# Exploring a minibinder's interface with an Aquirufa Dabb family protein

The target is a Dabb family protein from Aquirufa: MIYHSVFLTFKPDLSGFQQDHFFAEAMKLAQIPGVQEFECLREISPKNNFQYGLIMQFENKDIYQAYTNHPLHVWFVENVWIPSVADFQEIDYLKMS

The starting minibinder is: GDREIRRELAAVMRKMASLIERGNTQGSSKADILILQLRRLIAKAEGGEGEAEDLITAAISIVHIYRKDVRDPEDLEALRRWERELRRLLRRAQ

The predicted pose of the binder on its target:
Amino acid sequence: MIYHSVFLTFKPDLSGFQQDHFFAEAMKLAQIPGVQEFECLREISPKNNFQYGLIMQFENKDIYQAYTNHPLHVWFVENVWIPSVADFQEIDYLKMS
Amino acid sequence: GDREIRRELAAVMRKMASLIERGNTQGSSKADILILQLRRLIAKAEGGEGEAEDLITAAISIVHIYRKDVRDPEDLEALRRWERELRRLLRRAQ
Repeated sequence: MIYHSVFLTFKPDLSGFQQDHFFAEAMKLAQIPGVQEFECLREISPKNNFQYGLIMQFENKDIYQAYTNHPLHVWFVENVWIPSVADFQEIDYLKMS
Repeated sequence: GDREIRRELAAVMRKMASLIERGNTQGSSKADILILQLRRLIAKAEGGEGEAEDLITAAISIVHIYRKDVRDPEDLEALRRWERELRRLLRRAQ
């Protein structure tokens, strides 16, 4: 099981309405085959520069790659992510046990 | 006109993609996403798809996102130069 996480901060001029739109579109990523346990999260610690997180899980690397290349994901990155996000960082995990 | 703007835009975006590819020695997921988006934007620009203003704005966004990861002074200078070119193209498209 691959634990995929992406941490992001919005562009400073992105409105609350545009932020709501971002998350409404992000929730649709859960419909892509193989996506499990999809969550949108708000960062609550002042210790870093990121404001929000998207987390999900994939059974294996092949399913993860199919998600990355899926038309819905590609559309989301181009039409929602790039216009909205000022910075982001991706961290992927495997359980140690 | 629009055709010339799109040609110039595609040229800048190709330079951006090459810079990101050369710097992506560890296969960063951020770099991979930005390269993929640049290639799609290039195809749209050359194919006459989408509004030129929107394509240029997306390219500027990619410069801003990737610039946060760049340490090489020559690469930073290139990114600044390309942003200046993109903003000039944006004014012509508006």

Every structure and binding outcome here comes from computation, not measurement.

## The helices facing the target's Glu78, Ile82 and Phe88

What happens to affinity for the target when Gln37→Tyr + Ala58→Tyr is introduced into the binder?

Predicted affinity falls sharply. In the starting binder, Gln37 on helix 2 rests against the target's Glu78, and Ala58 on helix 3 only grazes the target's Ile82. The mutant has no reliable modelled position on the target, perhaps because two bulky rings are more than this space can hold. The starting design remains the parent, the best design so far and the basis for the next mutant.

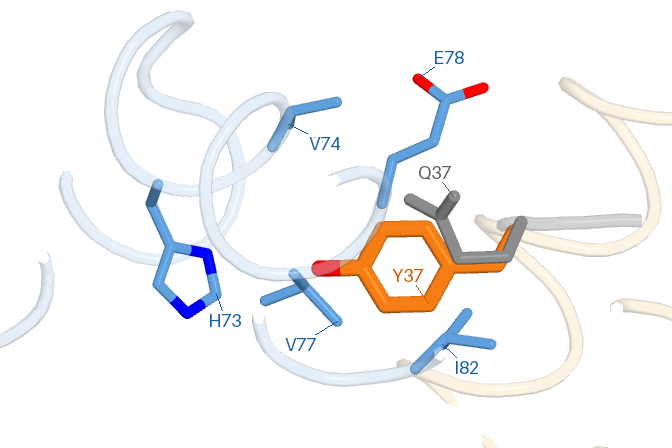
Gln37→Tyr is shown with the old side chain in gray, the new one in orange, and target residues including Val77, Glu78 and Ile82 in blue. The close-ups each come from a single predicted structure, whose polar contacts are dashed; only those that persist from model to model count as bonds in the text.

Does Ala58→Leu make this binder stickier to the target?

Yes, it is predicted to be much stickier. Where alanine hardly reaches the target's Ile82, leucine nestles against Glu78, Ile82 and Pro83. The binder's Ile65 also gains contact with Ile82, while its Gln37 leaves Glu78. The longer nonpolar side chain probably fills a gap and buries hydrophobic surface that a methyl group cannot cover. This mutant becomes the parent.

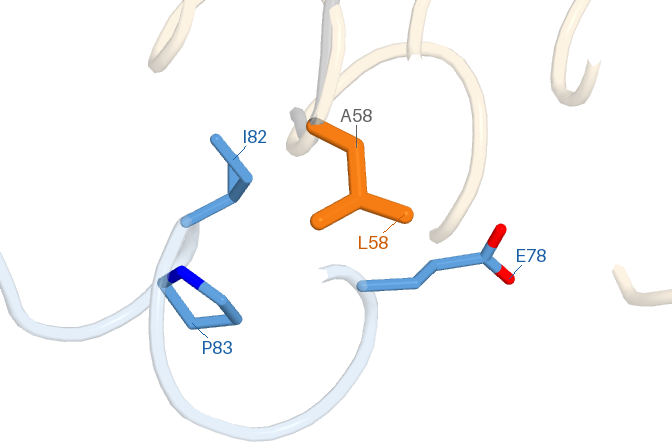
Ala58→Leu is shown beside the target's Glu78, Ile82 and Pro83.

Is the Gln37→Arg + Leu41→Val mutant worse at binding than the parent?

Yes, far worse in the prediction. On the parent's helix 2, Gln37 now lies against the target's Val77, and Leu41 just brushes its Glu78. The mutant finds no convincing placement. A long, charged arginine may sit poorly beside valine, or the branched Val41 may weaken the binder's helix, but the pair cannot separate these effects.

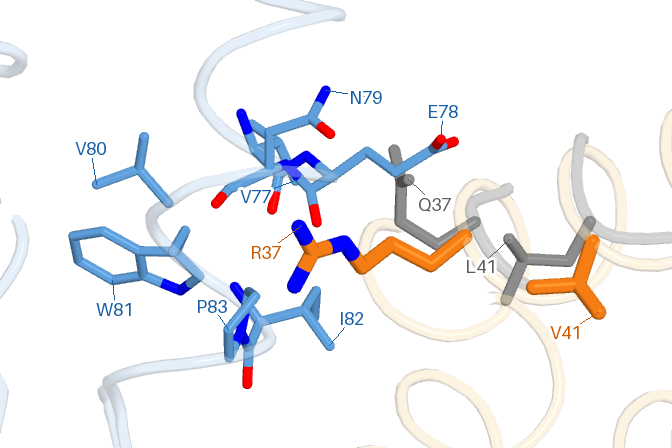
Gln37→Arg + Leu41→Val is overlaid on the parent's pose, near target residues Val77 through Pro83.

Could you tell me whether the Ile65→Val mutant loses or gains affinity relative to the parent?

It loses a great deal of predicted affinity. The binder's Ile65, on helix 3, touches both Ile82 and Phe88 of the target, and with valine the complex is no longer modelled with confidence. Valine is also nonpolar and branched but has one carbon fewer, which suggests that reach matters here. Ile65 stays.

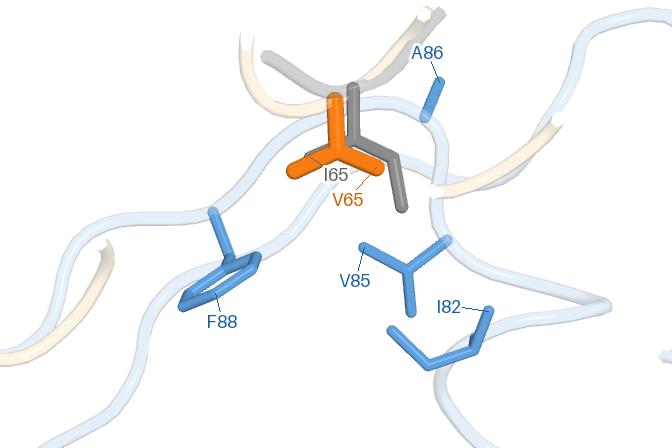
Ile65→Val is shown with the target's Ile82, Val85, Ala86 and Phe88.

What is the impact of Ile33→Phe + Ser61→Asp on binding strength?

Predicted binding strength increases. On binder helix 2, Ile33 touches only the target's Phe88, whereas the broader Phe33 also reaches Val77 and Trp81. On helix 3, Asp61 turns serine's hydrogen bond with the target's Lys11 into a salt bridge and keeps its contact with Ile82. Meanwhile, the binder's Gln37 meets Ile82, and its Arg40 trades contact with the target's Val74 for a hydrogen bond to Asn69. Wider hydrophobic coverage and charge pairing could each help, and both mutations pass into the new parent.

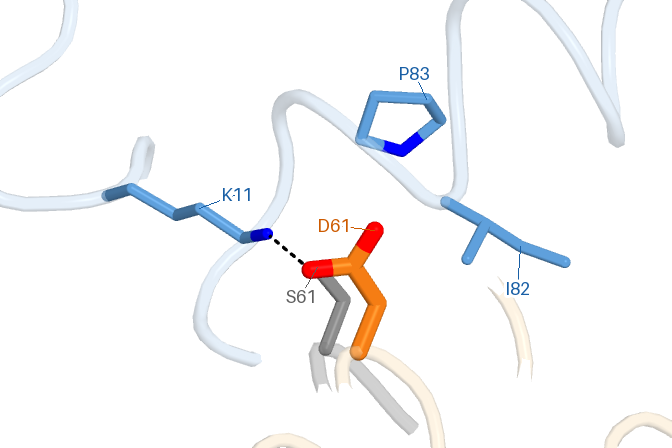
Ser61→Asp is shown with the target's Lys11, Ile82 and Pro83.

## Charged contacts and the rim of the interface

Would you keep the Lys30→Glu + Arg40→His mutant or drop it?

Drop it; predicted binding suffers badly. The parent's Lys30 forms a salt bridge with the target's Asp87 and leans on Phe88, while its Arg40 hydrogen-bonds to the target's Asn69. No dependable complex emerges for the mutant. Glutamate would face another negative charge and histidine may be too short to reach Asn69, so either could be responsible.

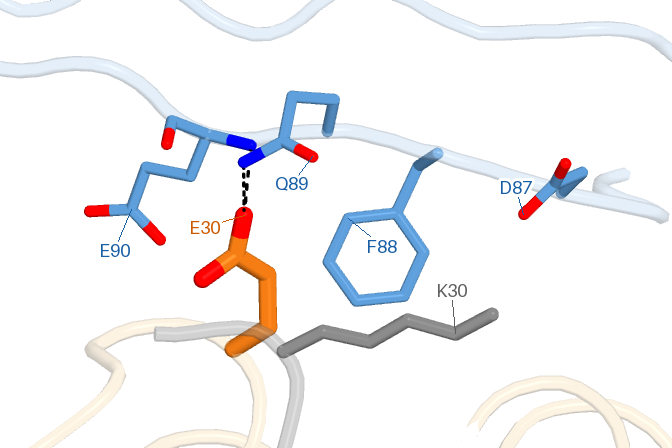
Lys30→Glu is shown near the target's Asp87, Phe88, Gln89 and Glu90.

What happens to affinity when the binder receives Lys44→His + Ile62→Tyr?

Computed affinity falls steeply. In the parent, Lys44 pairs with the target's Glu78 and Ile62 sits against the target's Ile82, but the mutant's placement is uncertain. Histidine, being shorter and mostly uncharged, is probably a poor partner for glutamate, and tyrosine may crowd a spot that suits isoleucine. Neither is carried forward.

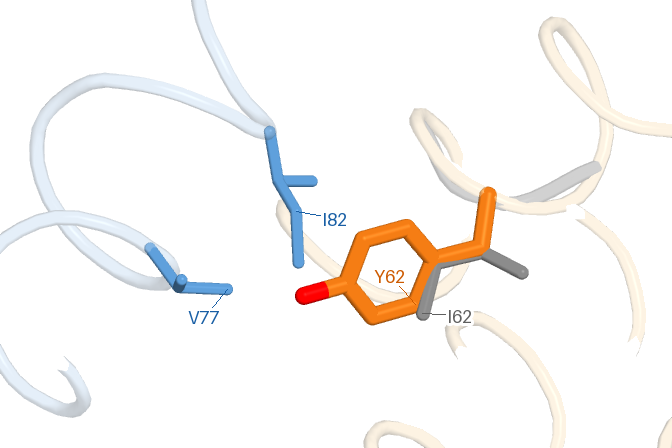
Ile62→Tyr is overlaid on the parent's pose, beside the target's Val77 and Ile82.

Does Leu36→Arg + Ala78→Glu make the binder stickier?

No, it is predicted to be about equally sticky. The binder's Leu36 only skims the target's Thr68, and arginine there makes no lasting contact. Binder position 78, on helix 4, has no steady target partner as either alanine or glutamate. The new charges seem too peripheral to matter, and the parent is unchanged.

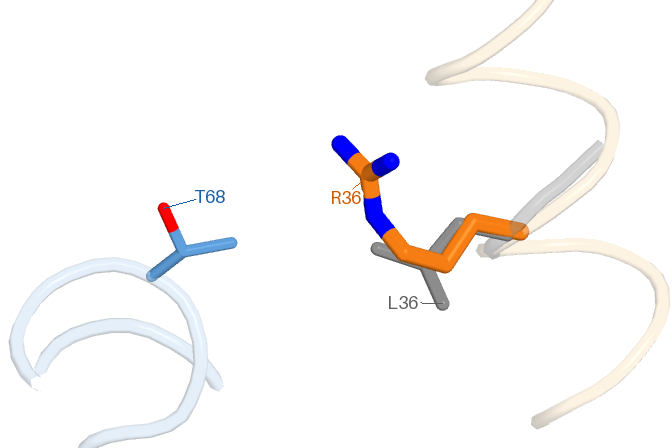
Leu36→Arg is shown with the target's Thr68.

## Around the target's Trp81 and Phe88

Is the Phe33→Ile + Leu41→Pro mutant worse at binding than the parent?

Yes, it is predicted to be much worse. The parent's Phe33 covers the target's Val77, Trp81 and Phe88, while its Leu41 has no regular contact. The mutant has no clear binding position. Returning to isoleucine presumably gives up some coverage, yet earlier parents dock with Ile33. Proline, which lacks the backbone hydrogen a helix relies on, may therefore add to the damage by distorting helix 2.

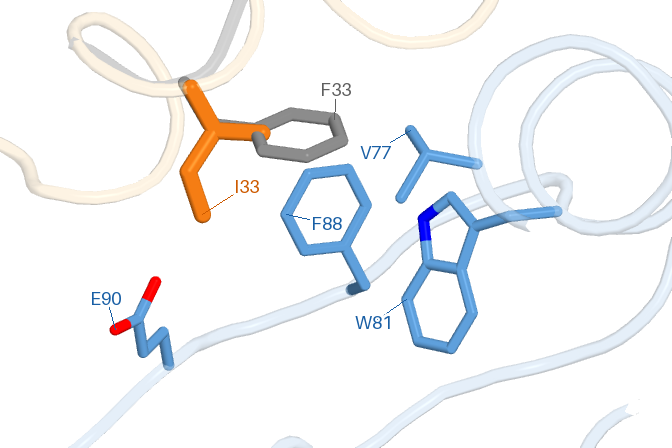
Phe33→Ile is shown with the target's Val77, Trp81, Phe88 and Glu90.

Does the Ser29→Asn + Phe33→His mutant lose or gain affinity relative to the parent?

Neither gain nor loss is predicted. The binder's His33 keeps a ring against the target's Val77 and Phe88 but gives up Trp81. Its Asn29 retains serine's contact with the target's Glu90 and adds a hydrogen bond to that residue's backbone, and its Leu34 now touches Phe88. These small changes may offset one another. The parent keeps Ser29 and Phe33.

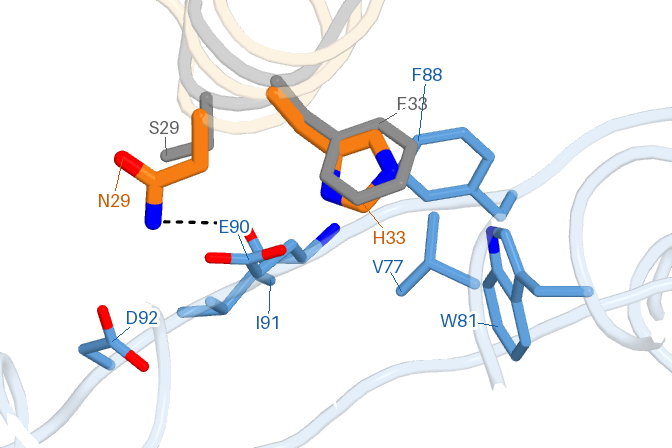
Ser29→Asn + Phe33→His is shown with target residues including Val77, Trp81, Phe88 and Glu90.

## Helix 3 and its surroundings

How does Asp61→Arg + Ile62→Phe affect binding strength?

Modelled binding strength decreases greatly. Both parent residues touch the target's Ile82, and Asp61 also pairs with the target's Lys11. The mutant cannot be placed reliably. Arginine would bring a positive charge up to that lysine, and a rigid phenylalanine may not fit where isoleucine does, though their shares in the loss are unknown.

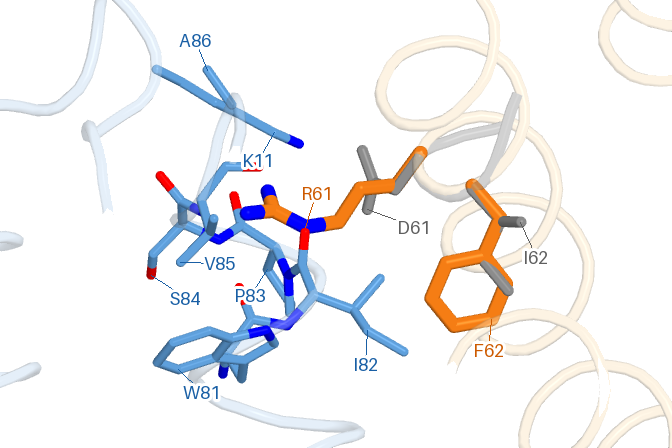
Asp61→Arg + Ile62→Phe is overlaid on the parent's pose, with target residues including Lys11, Trp81 and Ile82.

Would you keep the Ile56→Val mutant or drop it?

Either way; predicted binding doesn't shift appreciably. Position 56 lies on binder helix 3, but neither side chain holds a contact with the target. The same trim that is so costly at position 65 thus appears harmless away from the interface. The parent retains Ile56.

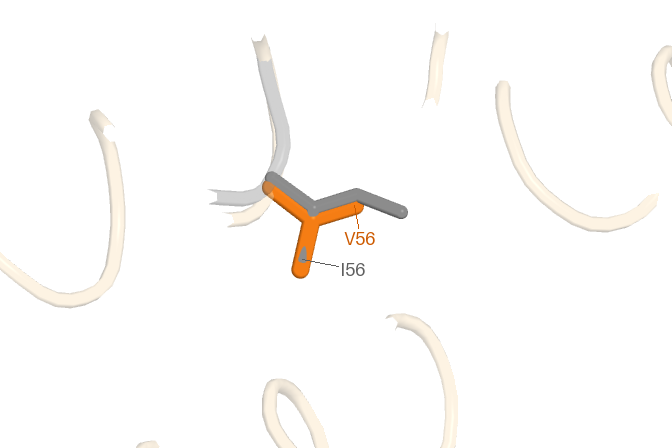
Ile56→Val is shown with no target residue near enough to draw.

What happens to affinity when Lys30→Arg + Leu58→Lys is introduced?

Predicted affinity falls a long way. The binder's Arg30 preserves the salt bridge to the target's Asp87 and the contact with Phe88, and adds a hydrogen bond to Phe88's backbone. Lys58 still touches the target's Glu78 and hydrogen-bonds to Asn79, but loses leucine's contacts with Ile82 and Pro83. Among other shifts, the binder's Ser29 leaves Glu90, and its Phe33 replaces Gln37 against Ile82. Lost nonpolar packing at position 58 is a plausible cause, although Arg30 cannot be cleared. The new hydrogen bonds do not rescue the pair, which is set aside.

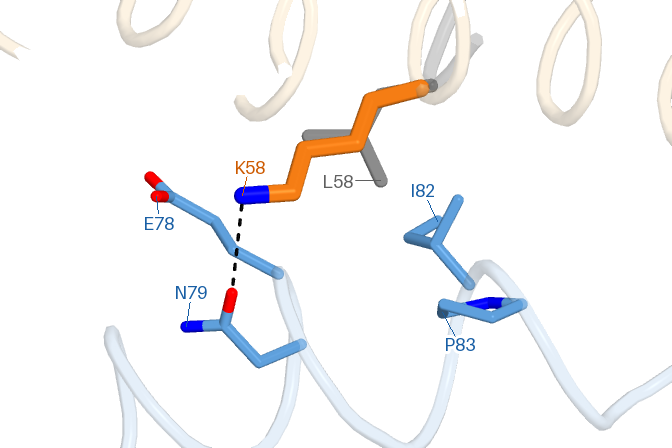
Leu58→Lys is shown with the target's Glu78, Asn79, Ile82 and Pro83.

## Helix 2 opposite the target's Asn69 and Asp87

Does Arg40→Val make the binder stickier to the target?

No, it is predicted to be far less sticky. The parent's Arg40 stretches across to hydrogen-bond with the target's Asn69, and with valine no trustworthy complex appears. Valine's short side chain cannot make that bond and is less at home in a helix. The result suggests a need for a long hydrogen-bond donor, which also fits the earlier pair containing His40.

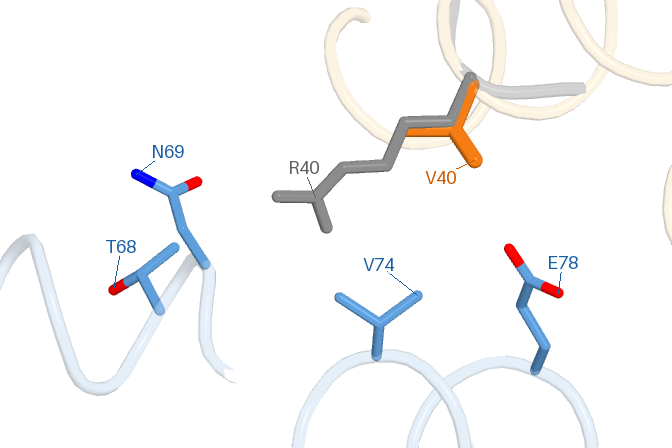
Arg40→Val is overlaid on the parent's pose, with the target's Thr68, Asn69, Val74 and Glu78.

Is the Lys30→Tyr mutant worse at binding than the parent?

Yes, its computed binding is far worse. The binder's Lys30 does two jobs, pairing its charge with the target's Asp87 and lying against Phe88. With tyrosine, the binder has no well-defined position. A ring could in principle meet Phe88 but cannot form the salt bridge, so the lost charge, the added bulk or both probably explain the drop.

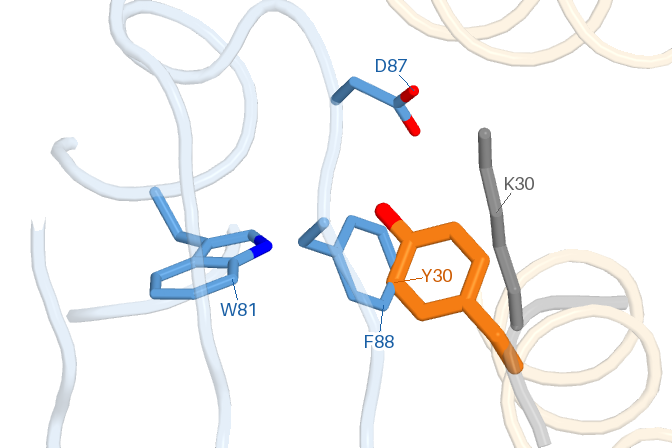
Lys30→Tyr is overlaid on the parent's pose, with the target's Trp81, Asp87 and Phe88.

## Along the target strand from Ala86 to Glu90

Could you tell me whether Val63→Ile + Ile65→Met loses or gains affinity?

Neither; predicted affinity stays about level. The binder's Met65 touches the target's Phe88 just as Ile65 does, and position 63 has no steady contact before or after. The binder's Lys68 picks up the target's Ala86, while its Ile62 lets go of Ile82. Methionine apparently supplies the nonpolar reach that valine lacks at position 65. The parent stays as it is.

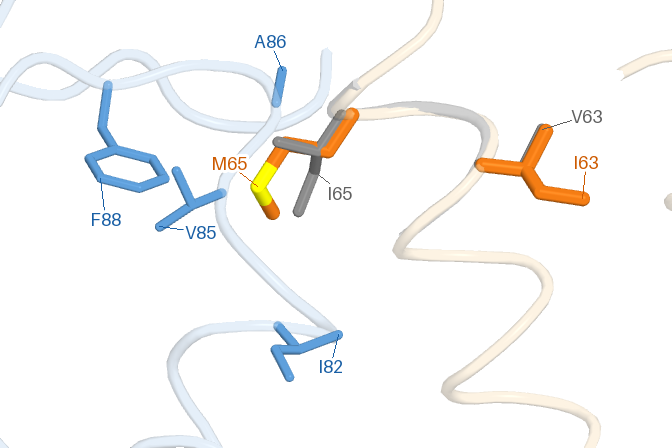
Val63→Ile + Ile65→Met is shown with the target's Ile82, Val85, Ala86 and Phe88.

What is the impact of Ser29→Tyr + Lys44→Tyr on binding strength?

Expected binding strength decreases. The binder's Tyr29 rests on the target's Glu90, as serine does. Tyr44 touches and hydrogen-bonds to the target's Glu78 in place of lysine's salt bridge, and the binder's Lys68 again meets Ala86. A neutral partner may serve glutamate less well than a charged one, though the bulk at position 29 could also contribute. Neither mutation is kept.

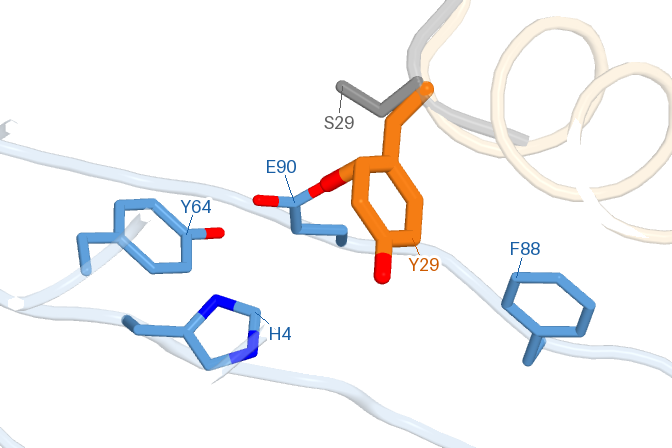
Ser29→Tyr is shown with the target's His4, Tyr64, Phe88 and Glu90.

## Helix 3 across from the target's Asn79 and Lys11

Would you keep the Asp54→His + Val63→Ile mutant or drop it?

Keep it; predicted binding improves. The binder's Asp54 has no steady partner on the target, but His54 hydrogen-bonds to Asn79 and to the backbone of Glu78. It also removes a negative charge near that glutamate. Elsewhere, the binder's Ser29 gains a hydrogen bond to the backbone of the target's Glu90, and its Lys68 touches Ala86. Ile63, like valine, makes no lasting contact, and it appeared earlier in a neutral pair. That makes His54 the likelier contributor, though it is not tested alone. Both mutations enter the parent.

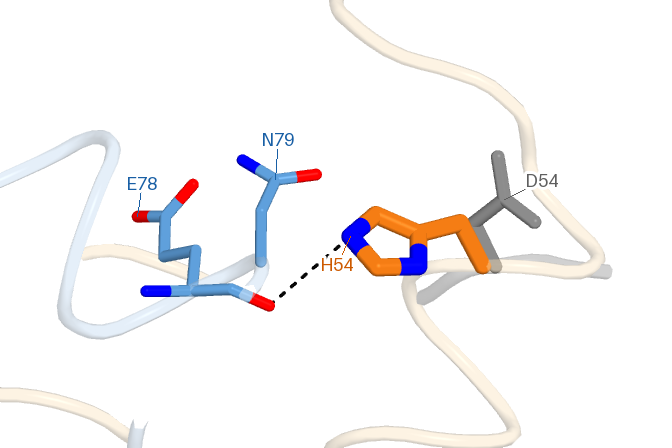
Asp54→His is shown with the target's Glu78 and Asn79.

What happens to affinity when Ser29→Lys + Asp61→Tyr is introduced?

Predicted affinity falls heavily. The parent's Ser29 touches the target's Glu90 and bonds to its backbone, while Asp61 pairs with the target's Lys11 and touches Ile82. The mutant settles into no credible arrangement. Lysine might seem a natural match for Glu90, but any benefit may be outweighed by replacing Asp61 with a large, uncharged ring. Either mutation could do harm, and the parent stands.

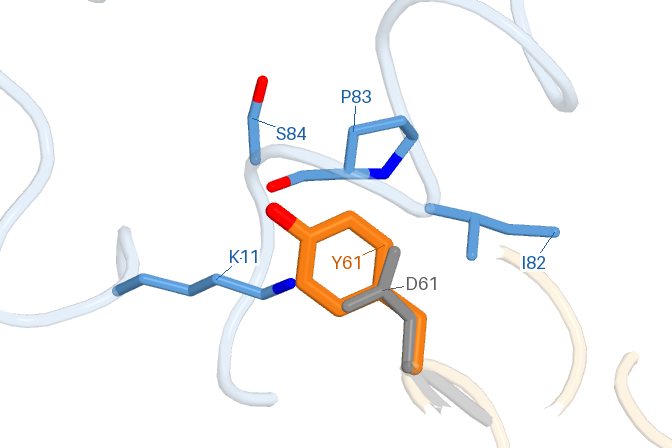
Asp61→Tyr is overlaid on the parent's pose, with the target's Lys11, Ile82, Pro83 and Ser84.

## The whole interface

The best design carries Ile33→Phe + Asp54→His + Ala58→Leu + Ser61→Asp + Val63→Ile. Its interface is modelled with confidence, and it is predicted to bind far better than the starting design.

Its sequence is: GDREIRRELAAVMRKMASLIERGNTQGSSKADFLILQLRRLIAKAEGGEGEAEHLITLAIDIIHIYRKDVRDPEDLEALRRWERELRRLLRRAQ

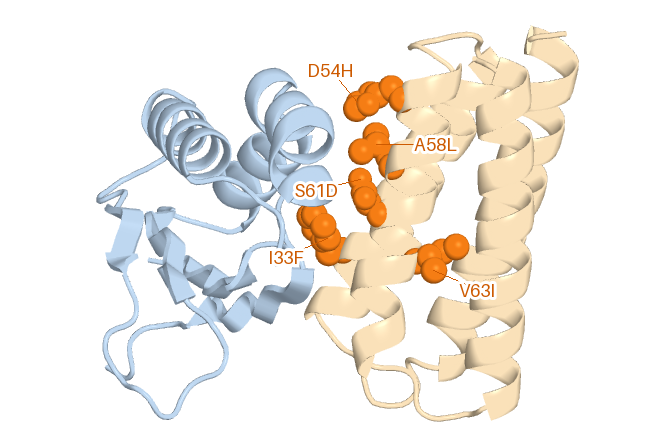
The final complex is shown with the target in pale blue, the binder in pale orange, and the side chains that differ from the start as orange spheres.

What does this target want from a binder?

The predictions favor a nonpolar center covering the target's Val77, Trp81, Ile82, Pro83 and Phe88. On the binder, leucine at 58 gives the clearest gain, and position 65 needs the reach of isoleucine or methionine. Phenylalanine suits position 33, though histidine is comparable when paired with Asn29.

Around that center, they favor matched polar partners: binder Lys30 for the target's Asp87, Arg40 for Asn69 and the Thr68 backbone, Lys44 for Glu78, His54 for Asn79 and the Glu78 backbone, and Asp61 for Lys11. Single mutations support Lys30 and Arg40, while the evidence for the others comes from pairs.

The predictions argue against valine at binder positions 40 and 65 and tyrosine at 30. With less certainty, because the mutations come in pairs, they also disfavor lysine or tyrosine at 58, arginine or tyrosine at 37 and 61, aromatic rings at 62, loss of the positive charge at 44, and proline within helix 2.